The target was a thioredoxin from Methanomicrobiales, with the sequence: MAVKVISFYQEGCMGCEEQTPILREAEKDLGIKIEEIDAVKNPEYIKKYNLRVTPTTIVFDGDEVRERMEGLVHREDLEAAIRRHLTEPLPR

The starting binder was a nanobody (VHH), numbered sequentially along its chain: EVQLVESGGGLVKPGGSLRLSCAASGFTLSNYPNFWFRQAPGKEREFVSAIESSGITYYADSVKGRFTISRDNAKNSLYLQMNSLRAEDTAVYYCVTFVQVGYGFVAYWGQGTLVTVSS

Predicted complex (target, then binder):
């Protein structure tokens, strides 16, 4: 079971620039990695994840979308959304 | 008011050429990345081509060497030159631009223009 978090951005996006430090704080608080992907350089994701705005942050469990947050997401909301899908890792 | 209006679609024989246009109003097209997407009958929309504000271009593998994206900043217009057309290029073609709205960028889509490649 692997929770994956990806935030889609584009250059020059003010909300994306504000989102980045929030992502880094959430990584530290939750002990996870949050990937950032440039939607313009990876345009196949625009259709694949129905990206209507940037930033858009998606929480995956495997290949399943579990949370979808369009626009700038503040730290408390971001962490709550991710925490809903985190579980204590089993010893393995 | 942001608008994207495609034109130039039509019926063309295999091997033929068409040039699609997308006229933008309400914003400066060259300040944002611009895209062409297409949707064939019964299929999902797929990426065709993109041009960054810097002028760097990208193409889907299926159209590389046949299609050319360009932008005319004086006319605030985006173009797609389509050469060596094939039946599988039949689709509605959409102009797409992410435009800054408030703190984020919002994708705007045109209405689409139909390209039919048939004998």
């Amino acid at each position: 079971m692997a929770v994956k978090v990806i935030s889609f951005y584009q250059e020059g996006c003010m909300g994306c620039e504000e989102q980045t430090p929030i992502l880094r704080e959430a990584e530290k608080d939750l002990g996870i990695k949050i990937e950032e992907i440039d939607a313009v350089k990876n345009p196949e994701y625009i259709k694949k994840y129905n990206l209507r705005v940037t930033p858009t942050t998606i929480v995956f469990d495997g290949d399943e979308v579990r949370e979808r947050m369009e626009g700038l997401v503040h730290r408390e909301d971001l962490e709550a959304a991710i925490r809903r899908h985190l579980t204590e890792p089993l010893p393995r | 008011e942001v608008q994207l209006v495609e034109s130039g679609g039509g019926l063309v024989k295999p091997g033929g050429s068409l040039r699609l246009s997308c006229a933008a109003s309400g914003f400066t097209l060259s300040n944002y990345p611009n895209f062409w997407f297409r949707q064939a009958p019964g299929k999902e929309r797929e990426f065709v081509s993109a041009i960054e504000s810097s002028g760097i271009t990208y193409y889907a593998d299926s159209v590389k060497g046949r299609f050319t994206i360009s932008r005319d900043n004086a006319k605030n217009s985006l173009y797609l030159q389509m050469n060596s057309l094939r039946a599988e290029d039949t689709a509605v073609y959409y102009c797409v631009t992410f435009v800054q709205v408030g703190y984020g960028f919002v994708a705007y889509w045109g209405q689409g223009t139909l390209v039919t490649v048939s004998s």

No binding was measured for this work, and every structure and outcome described here was computed.

The first trial, F98A, was predicted to impair binding severely. In the starting design, Phe98 of the binder's CDR3 lay against Gln10, Ile46 and Val53 of the target, whereas the alanine variant could not be placed on the target with confidence. Cutting an aromatic ring back to a methyl group presumably emptied a largely hydrophobic space on which the complex depended. The starting sequence remained the working design.

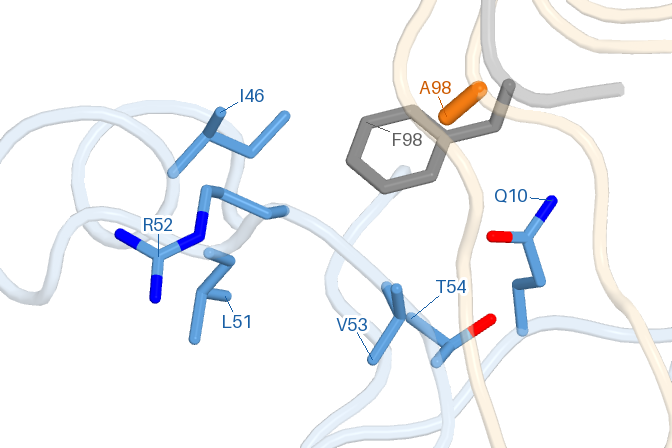
F98A laid onto the earlier design's pose, with the old side chain in gray, the new one in orange and target residues, including Gln10, Ile46 and Val53, in blue. Dashes in these pictures mark polar contacts in a single prediction; the text goes by what most predictions agree on, which may be fewer bonds.

The second trial, F98W/F105H, scored about level with the working design. Trp98 kept the contacts of the phenylalanine and extended to the target's Leu51, Arg52 and Thr54. Further along CDR3, His105 retained the backbone hydrogen bond to target Thr54 and the packing against Gln10 and Cys13, but lost the contact Phe105 had made with Gly12. A gain at one position may have offset a loss at the other, although two neutral changes would have looked the same. Neither replacement was kept.

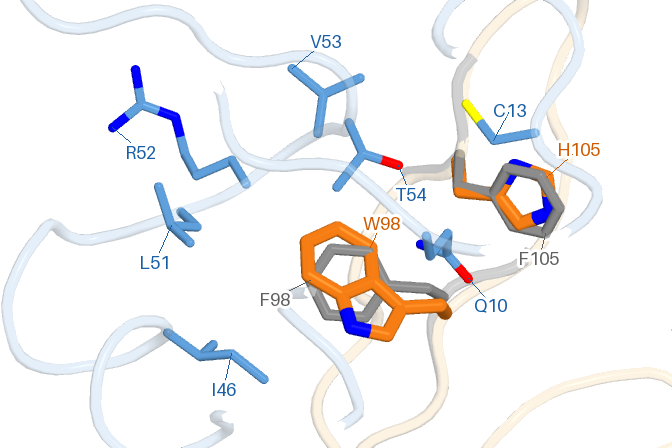
F98W/F105H, shown with target residues including Gln10, Cys13, Ile46 and Thr54.

In the third trial, A107L had a large positive predicted effect. Like the alanine before it, Leu107 in CDR3 rested against the target's Arg52 and formed a backbone hydrogen bond with it, so the contacts alone did not explain the gain. One possibility was that the larger side chain covered more nonpolar surface, such as the aliphatic stem of the arginine. A107L entered the working design.

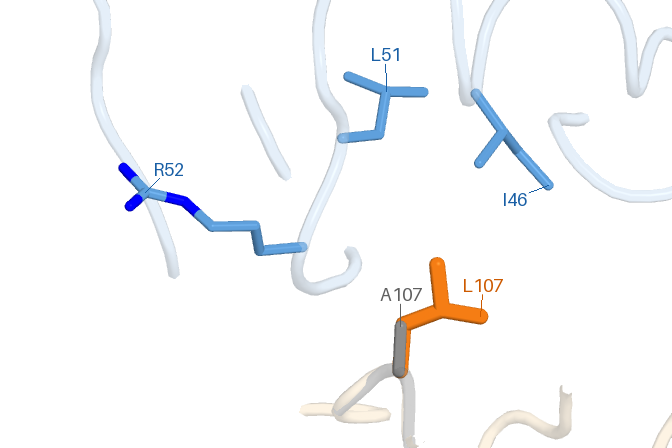
A107L beside target residues Ile46, Leu51 and Arg52.

The fourth trial, P33S/L107W, scored far below this new working design. Pro33 in CDR1 had touched the target's Val40, and Leu107 had lain along its Arg52, but the variant yielded no reliable model of the complex. Serine may have loosened a loop that proline held rigid, or tryptophan may have been too bulky for position 107. The two effects could not be separated, and both replacements were dropped.

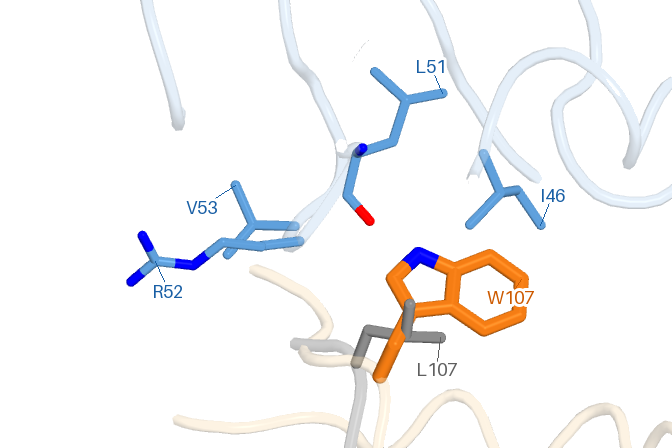
L107W with target residues Ile46, Leu51, Arg52 and Val53.

With F35I/Y103F, the fifth trial produced a variant predicted to bind much more weakly. Phe35 in CDR1 had spanned the target's Val40, Pro43 and Ile46, whereas isoleucine only grazed Ile46, and the binder's Phe98 also lost contact with target Val53. At CDR3 position 103, the backbone hydrogen bond to target Gly15 survived removal of the hydroxyl group. The contacts thus pointed to position 35 as the likelier cause without establishing it. The working design was unchanged.

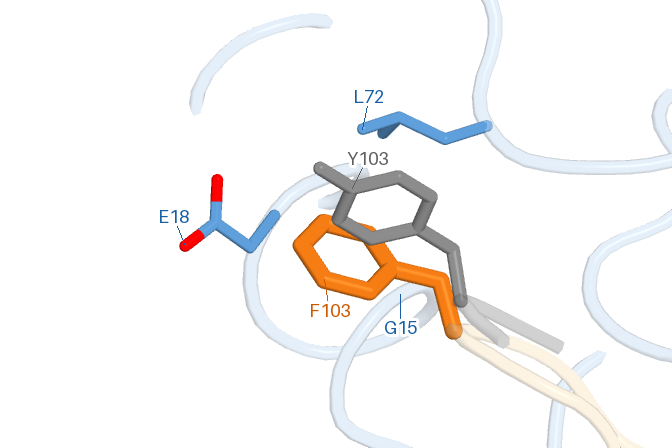
Y103F near target residues Gly15, Glu18 and Leu72.

The sixth trial, Y58R/F98W, was predicted to improve binding. In CDR2, Arg58 lay against the target's Lys41 as the tyrosine had, and added a hydrogen bond to the backbone of Val40, a role suited to its long reach and hydrogen-donating tip. Trp98 gave up a contact that Phe98 had made with target Val40 in the working design, but gained Arg52 and kept Gln10, Ile46, Val53 and Thr54. Elsewhere, the binder's framework residue Phe37 reached target Pro43, and its Leu107 reached target Ile46. Neither replacement could be credited alone, and both were carried forward alongside A107L.

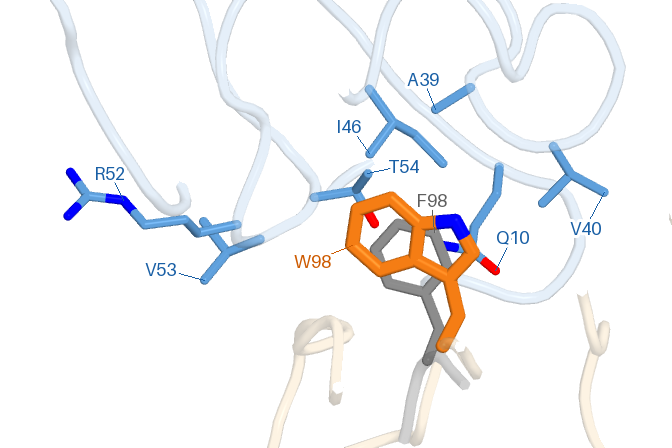
F98W among target residues including Gln10, Val40, Ile46, Arg52, Val53 and Thr54.

For F35V/F105S, the seventh trial, the predicted effect was strongly negative. Val35 made no lasting contact with the target, where the phenylalanine had covered Val40 and Pro43. Ser105 kept the backbone bond to target Thr54 and added a hydrogen bond to Gln10, but no longer reached Gly12 or Cys13. The new polar interaction apparently could not make up for the removal of two aromatic rings, and the pair was discarded.

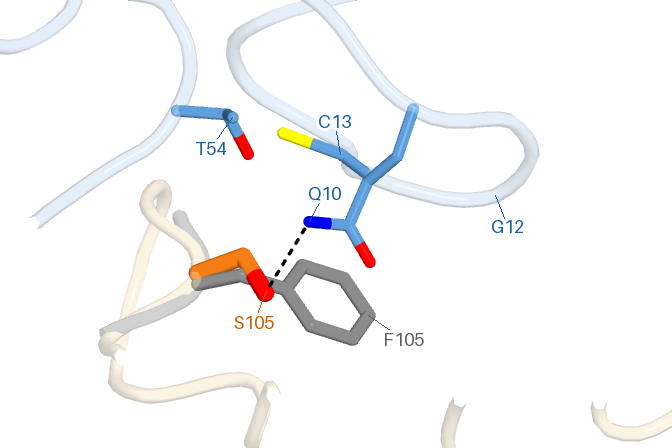
F105S with target residues Gln10, Gly12, Cys13 and Thr54.

The eighth trial made F105H alone, which scored below the working design. As before, histidine preserved the interactions with the target's Gln10, Cys13 and Thr54 while losing Gly12. Glycine leaves its backbone exposed to a flat ring, and the smaller, more polar imidazole probably covered that surface less well. The result also suggested that Trp98 had offset a real cost in the second trial, although the surrounding sequence differed. Phe105 was retained.

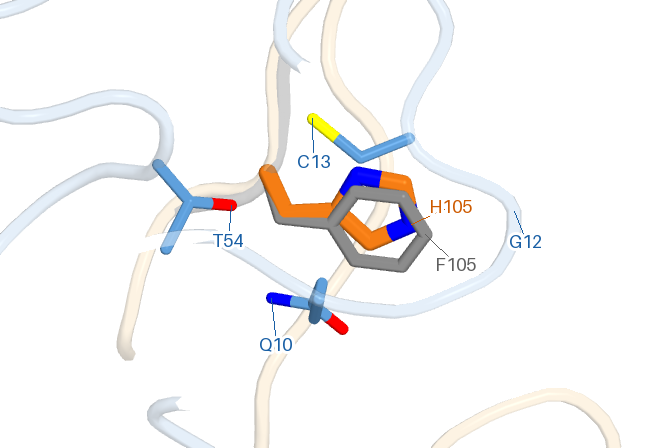
F105H beside Gln10, Gly12, Cys13 and Thr54 of the target.

R58D/L107D, in the ninth trial, was predicted to impair binding greatly. No dependable binding arrangement emerged, so only the former contacts could guide interpretation. Aspartate at position 58 could not donate the hydrogen bond that arginine had made to the backbone of target Val40, and at position 107 it put a charge where leucine had met target Ile46. The target's nearby Lys41 and Arg52 evidently did not offer enough attraction to compensate. Neither replacement was adopted.

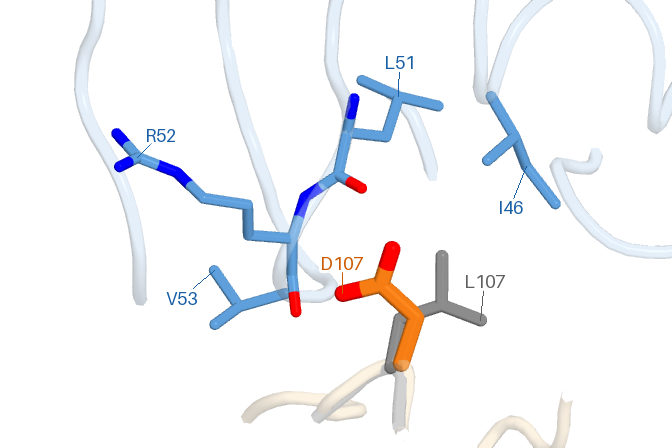
L107D laid onto the earlier design's pose, with target residues Ile46, Leu51, Arg52 and Val53.

The tenth trial combined P33L/F35Y in CDR1 and scored far below the working design. Leu33 still touched the target's Val40, while Tyr35 exchanged packing against Val40 for a hydrogen bond to its backbone and lay against Pro43 and Ile46. The binder's Glu52 lost its contact with target Val40, and its Tyr103 gained a backbone bond to target Met14. These mixed changes did not readily explain so large a loss, though the missing rigidity of proline or the cost of burying a hydroxyl group may have contributed. The pair was set aside.

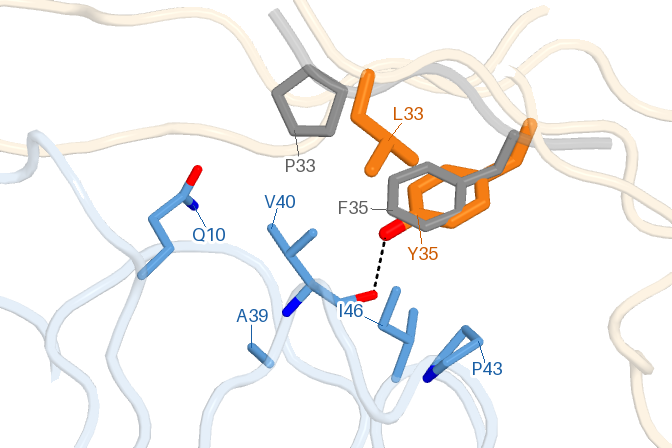
P33L/F35Y with target residues including Val40, Pro43 and Ile46.

In the eleventh trial, V106A left predicted binding essentially unchanged. Val106 in CDR3 only brushed the target's Arg52 and Val53, and alanine did the same. Although it lay between two closely engaged residues, this side chain seemed to contribute little, as might be expected in an extended segment where neighbours point in opposite directions. The working design kept valine.

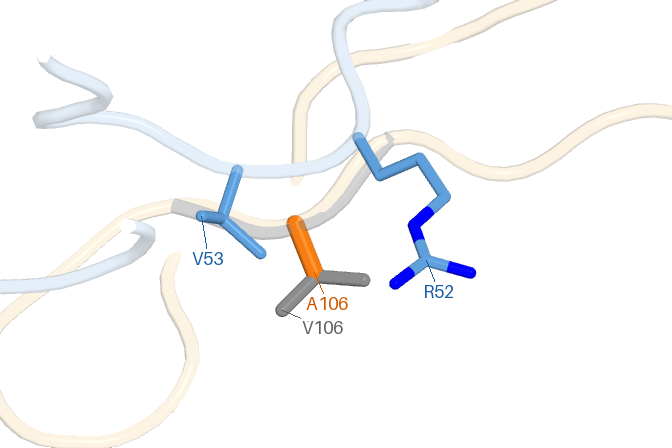
V106A next to target residues Arg52 and Val53.

The twelfth trial, L107A, restored the starting residue and had a negative predicted effect. Alanine maintained the backbone bond and packing with the target's Arg52 but fell short of Ile46, and a new contact between the binder's Trp98 and target Leu51 did not compensate. This agreed with the third trial in favoring leucine. Because that earlier gain had appeared without an Ile46 contact, the benefit probably came from nonpolar coverage more generally. Leu107 stayed.

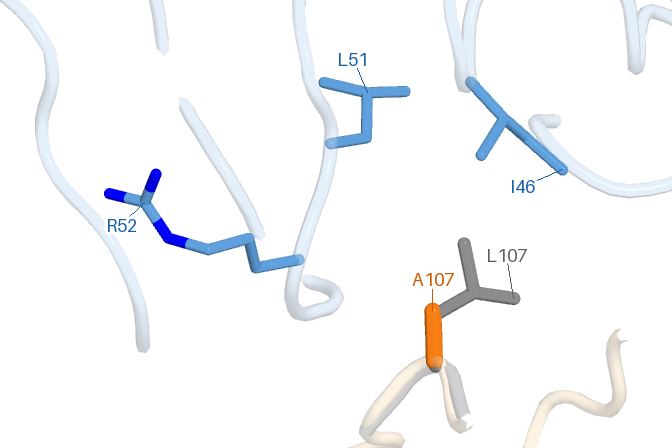
L107A with target residues Ile46, Leu51 and Arg52.

The variant of the thirteenth trial, P33V/W98H, was predicted to bind far more weakly. Its position on the target was too uncertain for contacts to be assigned. In the working design, Pro33 had met target Val40, and Trp98 had bridged Gln10, Ile46 and the stretch from Arg52 to Thr54. Histidine probably filled that space poorly, but a change in CDR1 shape could also have been responsible. Both replacements were rejected.

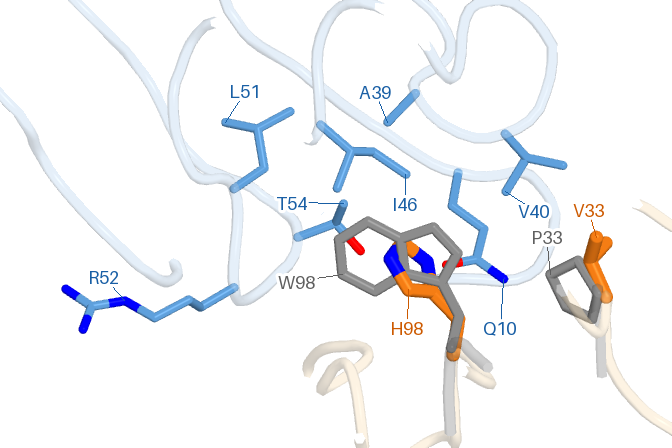
P33V/W98H among target residues including Gln10, Val40, Ile46 and Arg52.

Y103W, the fourteenth trial, was neutral in its predicted effect. Tryptophan kept the packing against the target's Met14 and the backbone hydrogen bond to Gly15, and its larger ring also reached Glu18. The added contact brought no evident benefit. Since the backbone bond had persisted with tyrosine, phenylalanine and tryptophan, the exact ring seemed to matter little here. Tyr103 remained in the working design.

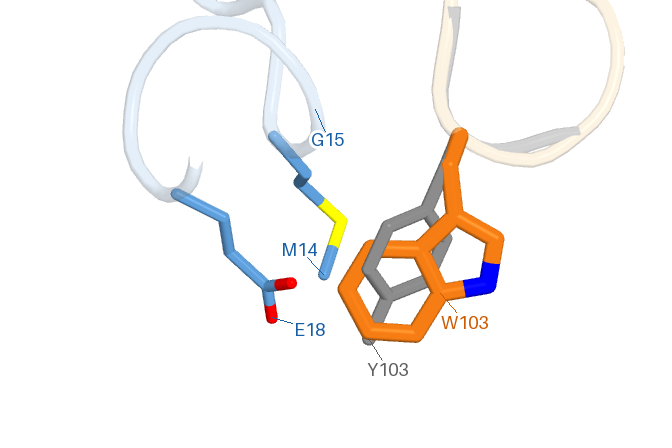
Y103W beside target residues Met14, Gly15 and Glu18.

The fifteenth trial, V106I, scored about the same as the working design. Isoleucine made only glancing contact with the target's Arg52 and lost the faint one with Val53, while the binder's Trp98 picked up target Leu51. With a smaller and a larger side chain both making no appreciable difference, position 106 appeared peripheral to the interface. The replacement was not carried forward.

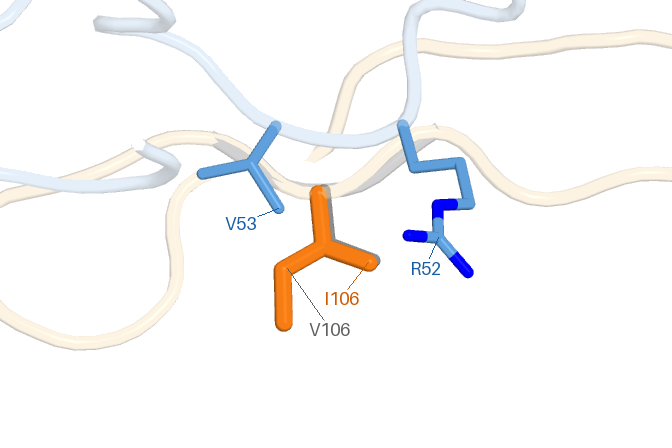
V106I with Arg52 and Val53 of the target.

In the sixteenth trial, W98L/F105R had a large negative predicted effect. Of the target residues that tryptophan had touched, Leu98 kept only Gln10. Arg105 held on to target Gln10, Cys13 and Thr54, and formed new hydrogen bonds to Gln10 and the backbone of Gly12. The binder's Pro33, Gln100 and Leu107 gained contacts with target Gln10, Met14 and Leu51, respectively, but its Phe37 lost target Pro43 and its Arg58 lost the bond to target Val40. The scattered gains apparently could not replace the aromatic packing, and the working design stood.

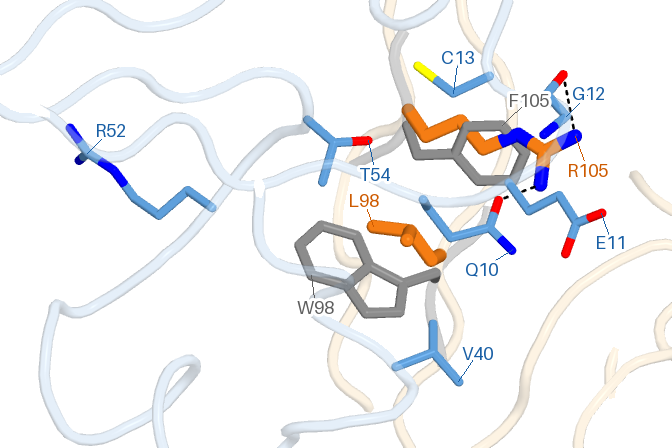
W98L/F105R with target residues including Gln10, Gly12, Cys13 and Thr54.

The seventeenth trial, F105Q, was predicted to impair binding substantially. Glutamine retained the backbone bond to target Thr54 and the packing against Gln10 and Cys13, but lost Gly12, and the binder's Leu107 slipped away from target Ile46. The local contacts matched those of histidine, yet the penalty was greater, which suggested that a flat, rigid ring suited this surface better than a flexible polar chain. Phe105 was again retained.

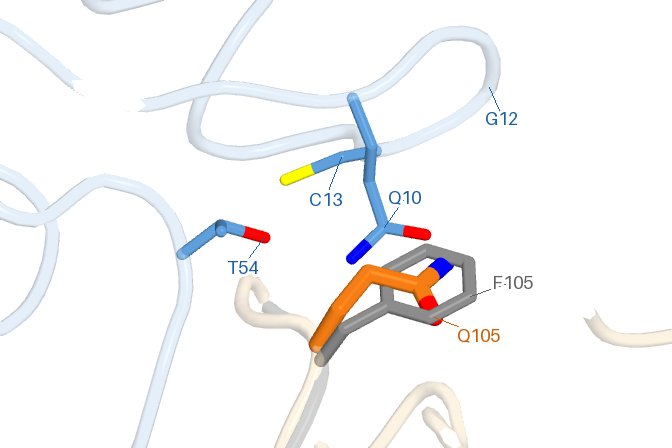
F105Q near target residues Gln10, Gly12, Cys13 and Thr54.

Made alone in the eighteenth trial, W98L scored far below the working design. Leucine merely skimmed the target's Gln10 and Val40, giving up the contacts of tryptophan with Ile46, Arg52, Val53 and Thr54, although the binder's Leu107 gained target Leu51. This replacement was therefore sufficient for a large loss even without F105R. Hydrophobicity alone seemed inadequate at a site that called for the breadth of an aromatic ring, and Trp98 was kept.

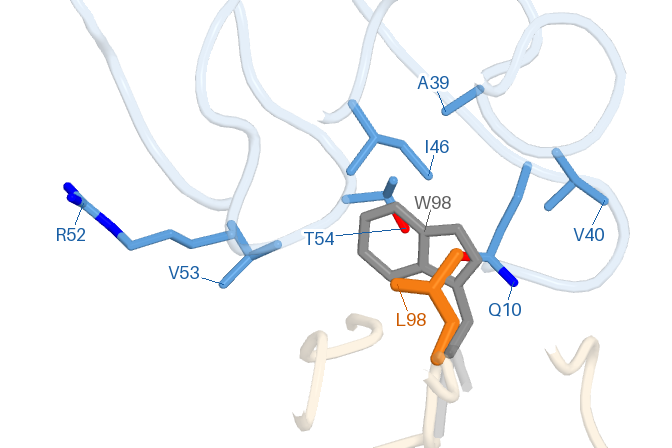
W98L among target residues including Gln10, Val40, Ile46, Arg52 and Val53.

The nineteenth trial, F35D, gave a variant predicted to bind much more weakly. Phenylalanine had rested on the target's Val40 and Pro43, whereas aspartate came only marginally into contact with Pro43 and Ile46. A short, charged side chain probably both left this nonpolar patch uncovered and was poorly hydrated beside it. The replacement was not adopted.

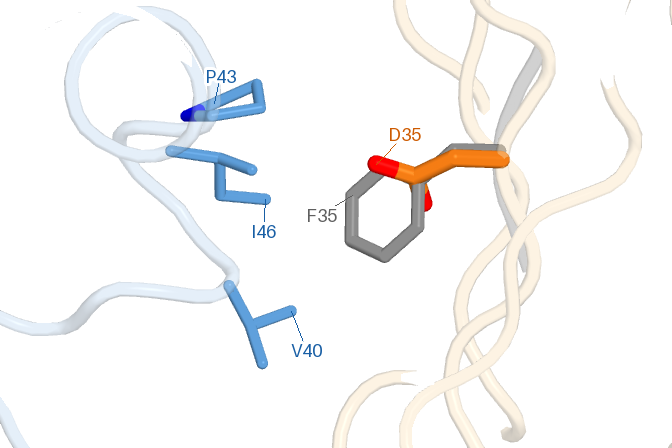
F35D with target residues Val40, Pro43 and Ile46.

The best design of the series was that of the sixth trial, which carried Y58R/F98W/A107L, scored far above the starting nanobody and had a confidently predicted interface. Its sequence was: EVQLVESGGGLVKPGGSLRLSCAASGFTLSNYPNFWFRQAPGKEREFVSAIESSGITRYADSVKGRFTISRDNAKNSLYLQMNSLRAEDTAVYYCVTWVQVGYGFVLYWGQGTLVTVSS

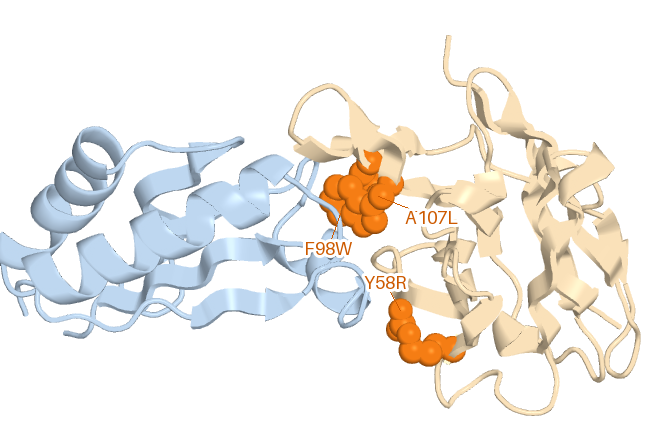
The whole final complex, with the target in pale blue, the binder in pale orange and the side chains of Y58R/F98W/A107L as orange spheres.

Taken together, the predictions favored a binder that covered this target with aromatic and aliphatic side chains, chiefly from CDR3. Position 98 needed a large aromatic residue, tryptophan in the best design, to span the target's Gln10, Ile46 and Arg52 to Thr54. Position 105 did best with phenylalanine over target Gln10, Gly12 and Cys13, and position 107 with leucine beside target Ile46 and Arg52. Backbone hydrogen bonds from binder positions 103, 105 and 107 to target Gly15, Thr54 and Arg52 accompanied this packing. In CDR1, the predictions favored Phe35 against target Val40 and Pro43, since every variant lacking it scored far lower. Pro33 and Arg58 also belonged to the preferred arrangement, although neither was varied alone. The binder's Phe37, Glu44, Phe47 and Glu52 completed the modelled interface, with the two glutamates forming salt bridges to target Lys47 and Lys41, respectively, but their importance went untested.

The predictions disfavored small, aliphatic or polar substitutes for the aromatic residues at positions 35, 98 and 105, even when the variant gained hydrogen bonds, as well as variants that brought aspartate to the nonpolar surface. Tryptophan at position 103 and modest size changes at position 106 were tolerated without benefit. What they favored most consistently was broad aromatic packing at positions 35, 98 and 105, supported by leucine at position 107.